The target is Ripening-related protein 2, from Solanaceae.

Target sequence: MACSNTLTVEAQRHKKPDGKEGKFSPAVSGRRKAILTINDFGKGGGGGGPSECSGKYYDNSIPIVALSTGWYSKGKRCFEKITIYANGKSTKAMVVDECDTSRGCRNNIVDASEAVWKALGVPKKDWGWLEIFWSD

Starting nanobody binder, numbered sequentially along its chain: QLQLVESGGGLVQPGGSLRLSCAASGFTITYYWMAWVRQPHGKGLEYIATIRSFSGKTYYSDSVKGRFTISRDNAKNTLYLQMNSLKPEDTAMYYCARLGRSNPDSIDYKGQGTQVTVSS

Modelled complex:
Amino acid sequence: MACSNTLTVEAQRHKKPDGKEGKFSPAVSGRRKAILTINDFGKGGGGGGPSECSGKYYDNSIPIVALSTGWYSKGKRCFEKITIYANGKSTKAMVVDECDTSRGCRNNIVDASEAVWKALGVPKKDWGWLEIFWSD
Amino acid sequence: QLQLVESGGGLVQPGGSLRLSCAASGFTITYYWMAWVRQPHGKGLEYIATIRSFSGKTYYSDSVKGRFTISRDNAKNTLYLQMNSLKPEDTAMYYCARLGRSNPDSIDYKGQGTQVTVSS
């Protein structure tokens, strides 16, 4: 059911952080622009069943992510680490789950545990929705 | 197993106040954008107040800004709407909504609602 005003998320959206259009620097080659979201990977977390890669729930102190369906790549990235870049920092996180685009997930999501947000040093005011880059 | 249960609606005179509650179960509300939306009889849904996952930053429609306050109690897994200076045009069914974690422009779940009627 769609509401007449979806005012908060679009008002918070920032312009592309790379600053240049039509020209790709080597520093962004192989990096993918994404939105970092936050997930409770624990039992009772409300995102549905256990993780798609393992059939397990995880403690949110572990640096783990779910990736949008195309990046999840039918499980090919399961248990592989990716590098996430934000706030002038980077951190590694293990892929454990799919953010299912058939269930409403956008196609550009890295859905991360609290541990990832903390490791990147993101101020709490920016938690839950942040433009980031990631690489294999 | 997911549930959102609203309460606290009722009949109130213009200028009065009400506090709505929304008890959430089956998920941790801190992890989601949460919203109050309302539907006046015969009209569409209107987002009126939103609270951002984790940070708790709040946003309001112009129609309620300054009069309504969204808040949450993470320990009780409960969302609130304090409504002050109520007007007849605030009469509506009020719903608690969980927005998409990875698509917060859309509603994942909506409760059954609680009626607020503002009249003398």

Every structure and outcome here comes from computation, and nothing has been measured.

The first step makes the substitution S102Q in the binder's CDR3 loop, and the predicted effect is negative. S102 hydrogen-bonds to target T37, rests against target C105 and I109, and pairs its backbone with that of target R106. The variant cannot be placed reliably, so its contacts are unknown, but glutamine may be too long for this enclosed spot. The serine stays.

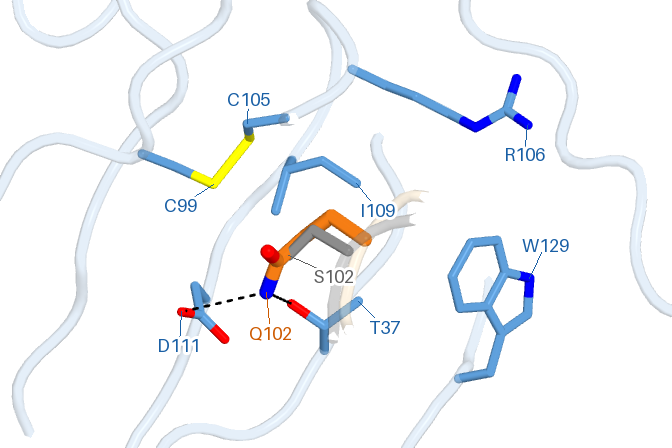
S102Q, with the old side chain in gray, the new one in orange, and target residues including T37, C105, R106 and I109 in blue. Dashes in these pictures mark polar contacts in a single prediction; the description keeps to bonds found in a majority of the models.

Pairing S55Y in CDR2 with R101N in CDR3 is predicted to weaken binding. Tyrosine lies against target K125, as serine did. R101 has a salt bridge to target D111 and a hydrogen bond to target N39, whereas the shorter, neutral asparagine bonds to the backbone of target I38. The binder also shifts, its Y31 gaining a hydrogen bond to target E114 and its Y59 leaving target Q12. Either substitution could be responsible, and neither is kept.

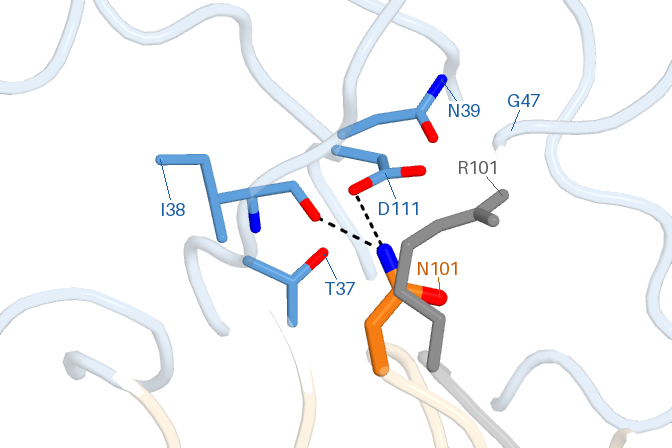
R101N beside target I38, N39 and D111.

With W33M in CDR1 and F54R in CDR2, the design is expected to be a much weaker binder. W33 originally touches target V9, while F54 sits against target I38 and W127. No dependable model of the new complex emerges. Putting a charge against those hydrophobic residues is a plausible cost, although two aromatic side chains disappear at once and their effects cannot be separated.

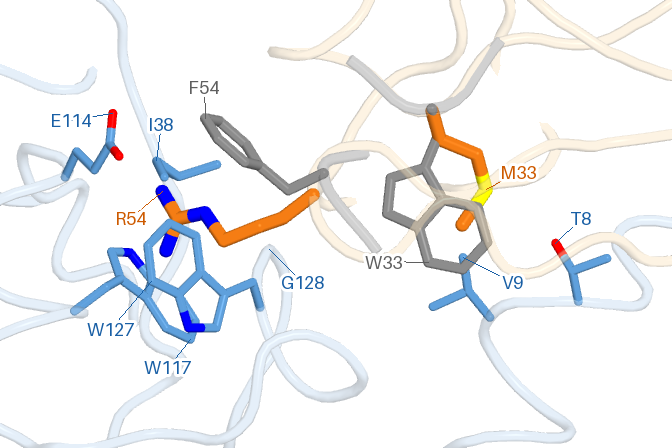
F54R and W33M, laid onto the earlier design's pose, near target V9, I38 and W127.

Next come K57R in CDR2 and D105G in CDR3, which leave predicted binding about the same. K57 has no stable partner, while arginine forms a salt bridge with target E10 but approaches the positive target K125. Glycine gives up the salt bridge from D105 to target R106, yet also removes a negative charge near target E10. Binder Y31 and Y59 pick up hydrogen bonds as well. The gains and losses may cancel, and the starting sequence remains the best design so far.

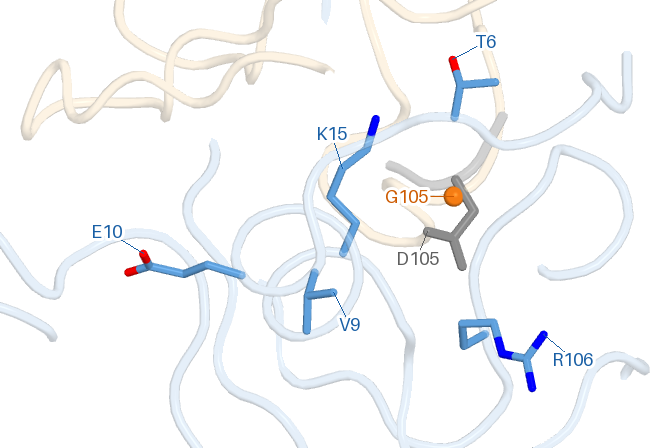
D105G with target E10, K15 and R106.

Combining Y59E, just past CDR2, with D105S is also neutral by the score. Position 59 loses its contact with target Q12 and brings a like charge near target E10, while S105 only grazes target L7 and A11. New contacts elsewhere, including a salt bridge from binder R52 to target E10, may compensate for the missing bridge to target R106. The pair is not carried forward.

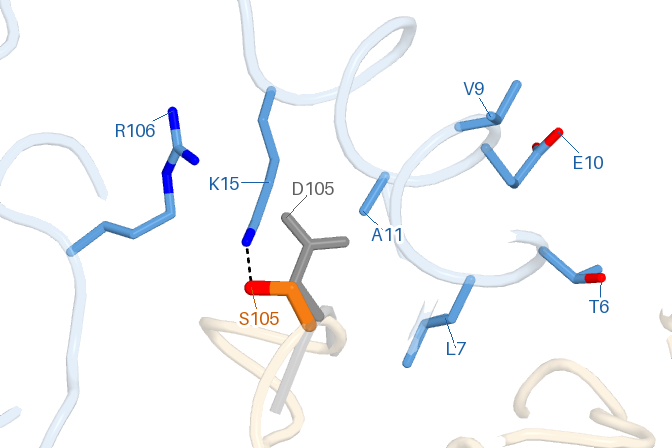
D105S among target L7, E10, A11 and R106.

The CDR1 substitutions T28S and Y31T give a predicted loss and are dropped. T28 makes only slight contact with target G45, but Y31 lies across target I38, N39 and D40. The variant's placement is uncertain. Losing the broad tyrosine ring seems the likelier cause, since threonine covers much less surface, though this step does not isolate it.

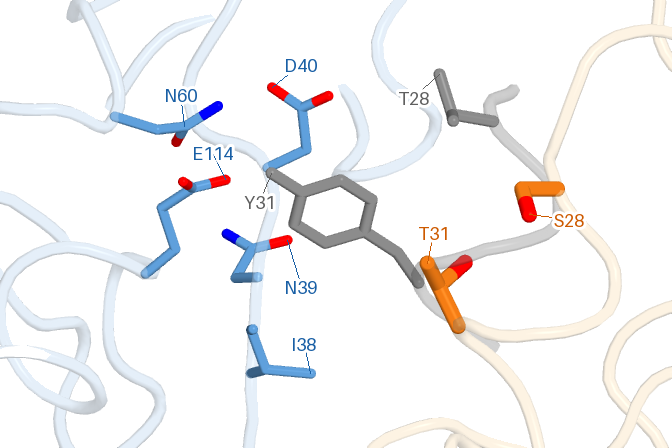
Y31T and T28S, with target I38, N39 and D40.

K57E together with S102G is predicted to strengthen binding. E57 just brushes target K125. Glycine gives up the serine's contacts with target T37, C105 and I109 but keeps the backbone hydrogen bond to target R106, and binder Y59 leaves target Q12. These contacts do not readily explain a gain. Position 102 may prefer a small residue, consistent with the glutamine result, or an acidic residue may suit the neighborhood of target K125. Both substitutions enter the best design so far.

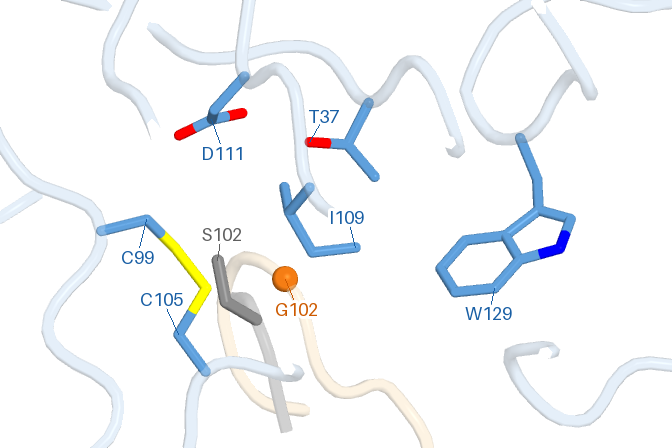
S102G next to target T37, C105 and I109.

On this new background, Y32S in CDR1 plus S55Y is inferior by the score. Y32 hydrogen-bonds to the backbone of target G46 and G47, whereas serine makes no lasting contact. Y55 again lies against target K125. The binder moves, and its G102 and N103 lose their hydrogen bonds to target R106. S55Y has now appeared in two unfavorable pairs, but never alone, so its own effect is unresolved. The pair is discarded.

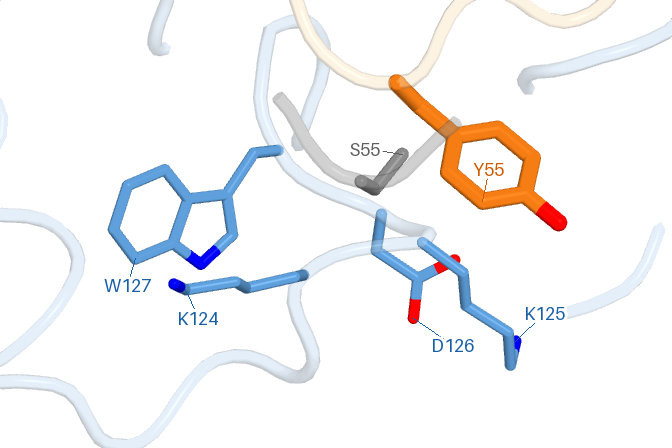
S55Y alongside target K124, K125, D126 and W127.

A step with Y59N and R101S produces no clear predicted change. Position 59 has no consistent target contact before or after. Serine gives up the arginine's salt bridge to target D111 and its hydrogen bond to the backbone of target G47, leaving only glancing contacts as the binder shifts. The contacts do not explain why this costs so little, and the best design so far stands.

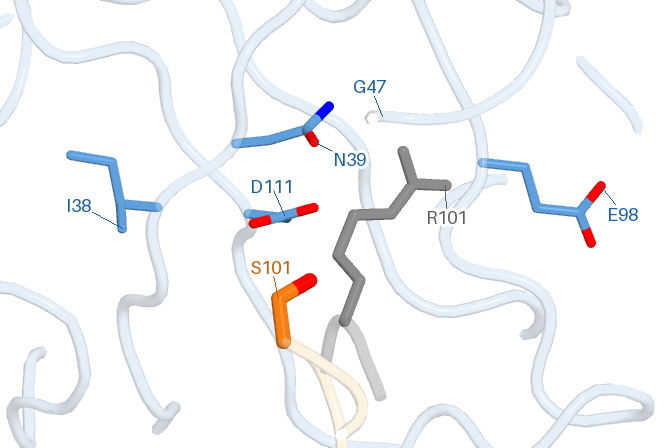
R101S near target N39, G47 and D111.

R98L and I107E, at opposite ends of CDR3, bring a large predicted loss. R98 donates a hydrogen bond to the backbone of target G46, which a leucine side chain cannot do. I107 has no regular contact with the target, but a charge there might disturb the loop's own packing. With no trustworthy pose for the variant, both explanations remain conjecture, and both original residues stay.

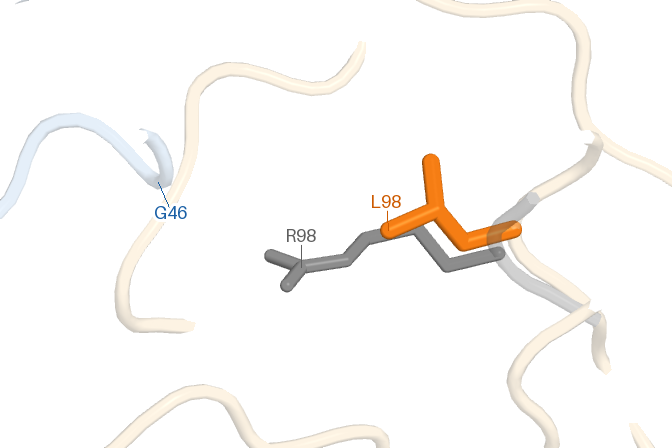
R98L and target G46.

Introducing Y31K with the CDR2 substitution S53Y has a strongly negative predicted effect. In the best design so far, Y31 covers target I38, N39 and D40 and hydrogen-bonds to target N60 and E114. S53 sits at the edge of contact with target I38, W127 and G128. The variant has no well-defined binding position and is set aside. As with Y31T, losing the ring may matter, though a bulky residue at 53 could also crowd the interface.

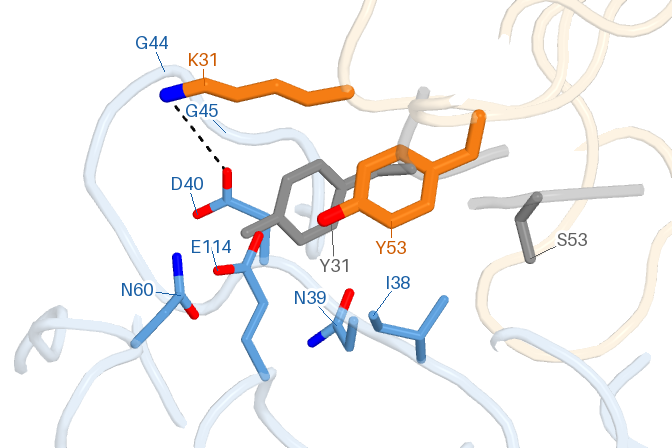
Y31K and S53Y, with target I38, N39, D40, N60 and E114.

R101S returns, now with Y59D, and binding is expected to be about unchanged. D59 forms a salt bridge with target R13. S101 again makes only faint contacts, the pose moves, and binder R52 loses its hydrogen bond to the backbone of target W127. The new bridge might offset these losses, but the Y59N version fares similarly without it, which suggests that R101 is replaceable. Neither substitution is adopted.

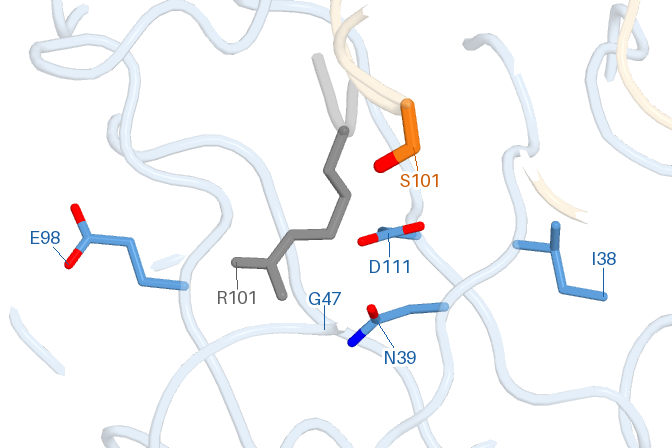
R101S with target I38, N39, G47 and D111.

The CDR3 substitutions G100F and S106I yield a predicted gain. Neither original residue holds a contact with the target. Phenylalanine now lies along target R103, G104 and C105, and isoleucine also meets target G104. Because glycine has no side chain, it leaves backbone exposed for nonpolar groups to cover, which plausibly accounts for the improvement. The share of each substitution is unknown, and both join the best design so far.

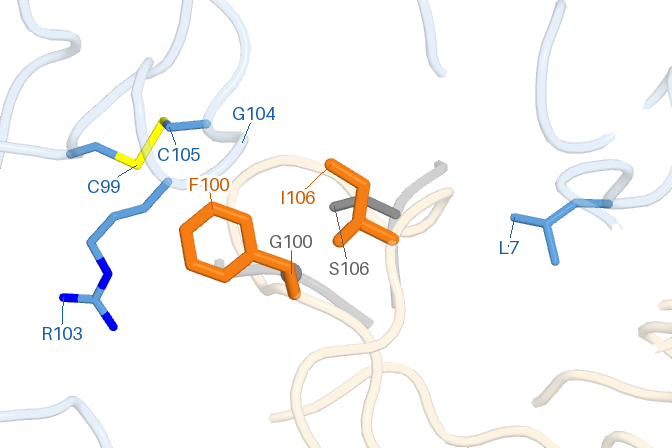
G100F and S106I beside target R103, G104 and C105.

D105E alone makes little difference to the score. Aspartate touches target Q12 and forms a salt bridge with target R106, whereas the longer glutamate rests against target A11. Binder W33 also loses contact with target W129. Along with the earlier glycine and serine variants, this suggests that the salt bridge contributes little overall. D105 is retained.

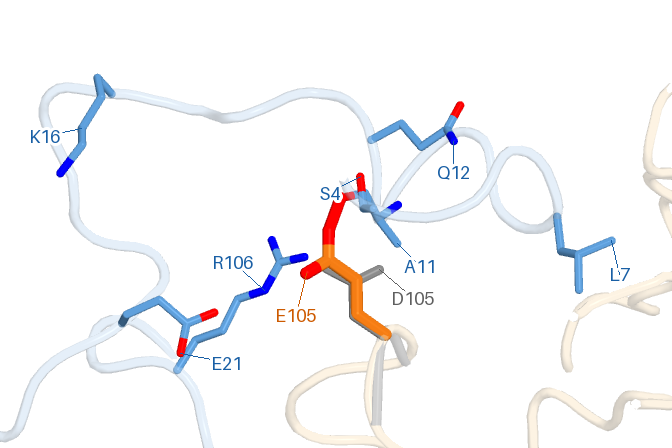
D105E among target A11, Q12 and R106.

With W33F as the only change, the design is expected to be a much stronger binder. Both rings lie against target W129, but the binder settles differently with phenylalanine. Its F54 gains contacts with target K124 and G128, while its Y31 lets go of target N39 and D40. The smaller ring may let CDR2 seat more closely while preserving an aromatic contact, which methionine could not have supplied. The predicted gain belongs to this substitution, and it is kept.

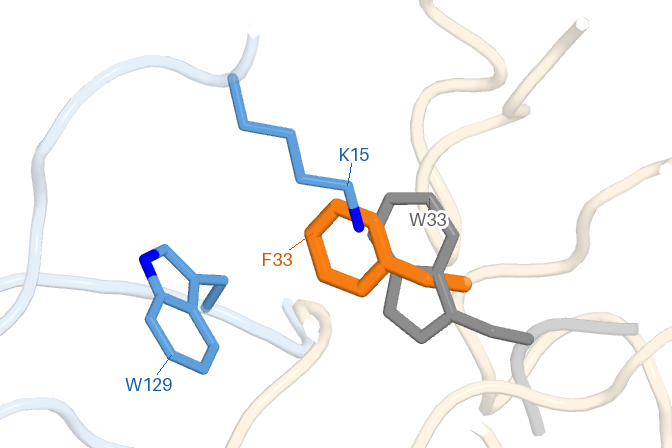
W33F with target K15 and W129.

The best design overall carries W33F, K57E, G100F, S102G and S106I. It is far superior to the start by the score, and its interface is modelled with confidence.

Final sequence: QLQLVESGGGLVQPGGSLRLSCAASGFTITYYFMAWVRQPHGKGLEYIATIRSFSGETYYSDSVKGRFTISRDNAKNTLYLQMNSLKPEDTAMYYCARLFRGNPDIIDYKGQGTQVTVSS

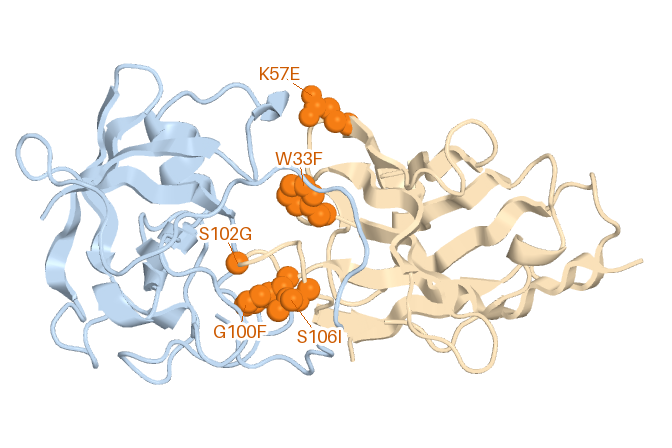
The whole final complex, with the target in pale blue, the binder in pale orange, and side chains that differ from the start as orange spheres.

Against this target, the predictions favor aromatic rings of the appropriate size. Binder position 33 does better with phenylalanine than with tryptophan against target W129, the only gain traced to a single substitution. Binder F54 covers target I38, K124, W127 and G128, and binder Y31 also meets target I38. In CDR3, the favored pair is phenylalanine at 100 and isoleucine at 106, around target G104. Glycine at 102, favored together with glutamate at 57, keeps the backbone pairing with target R106.

The favored design also uses long polar side chains to reach the target's backbone. Binder Y32 and R98 bond to target G46, and binder R52 to target W127 and W129, while the shorter binder N103 engages target G104 and R106. The salt bridges from binder R101 and D105 appear less important, and position 59 tolerates several residues.

The predictions argue against glutamine at binder position 102. With less certainty, because the substitutions came in pairs, they also discourage removing the rings at 31, 32, 33 or 54, placing tyrosine at 53 or 55, and combining leucine at 98 with glutamate at 107.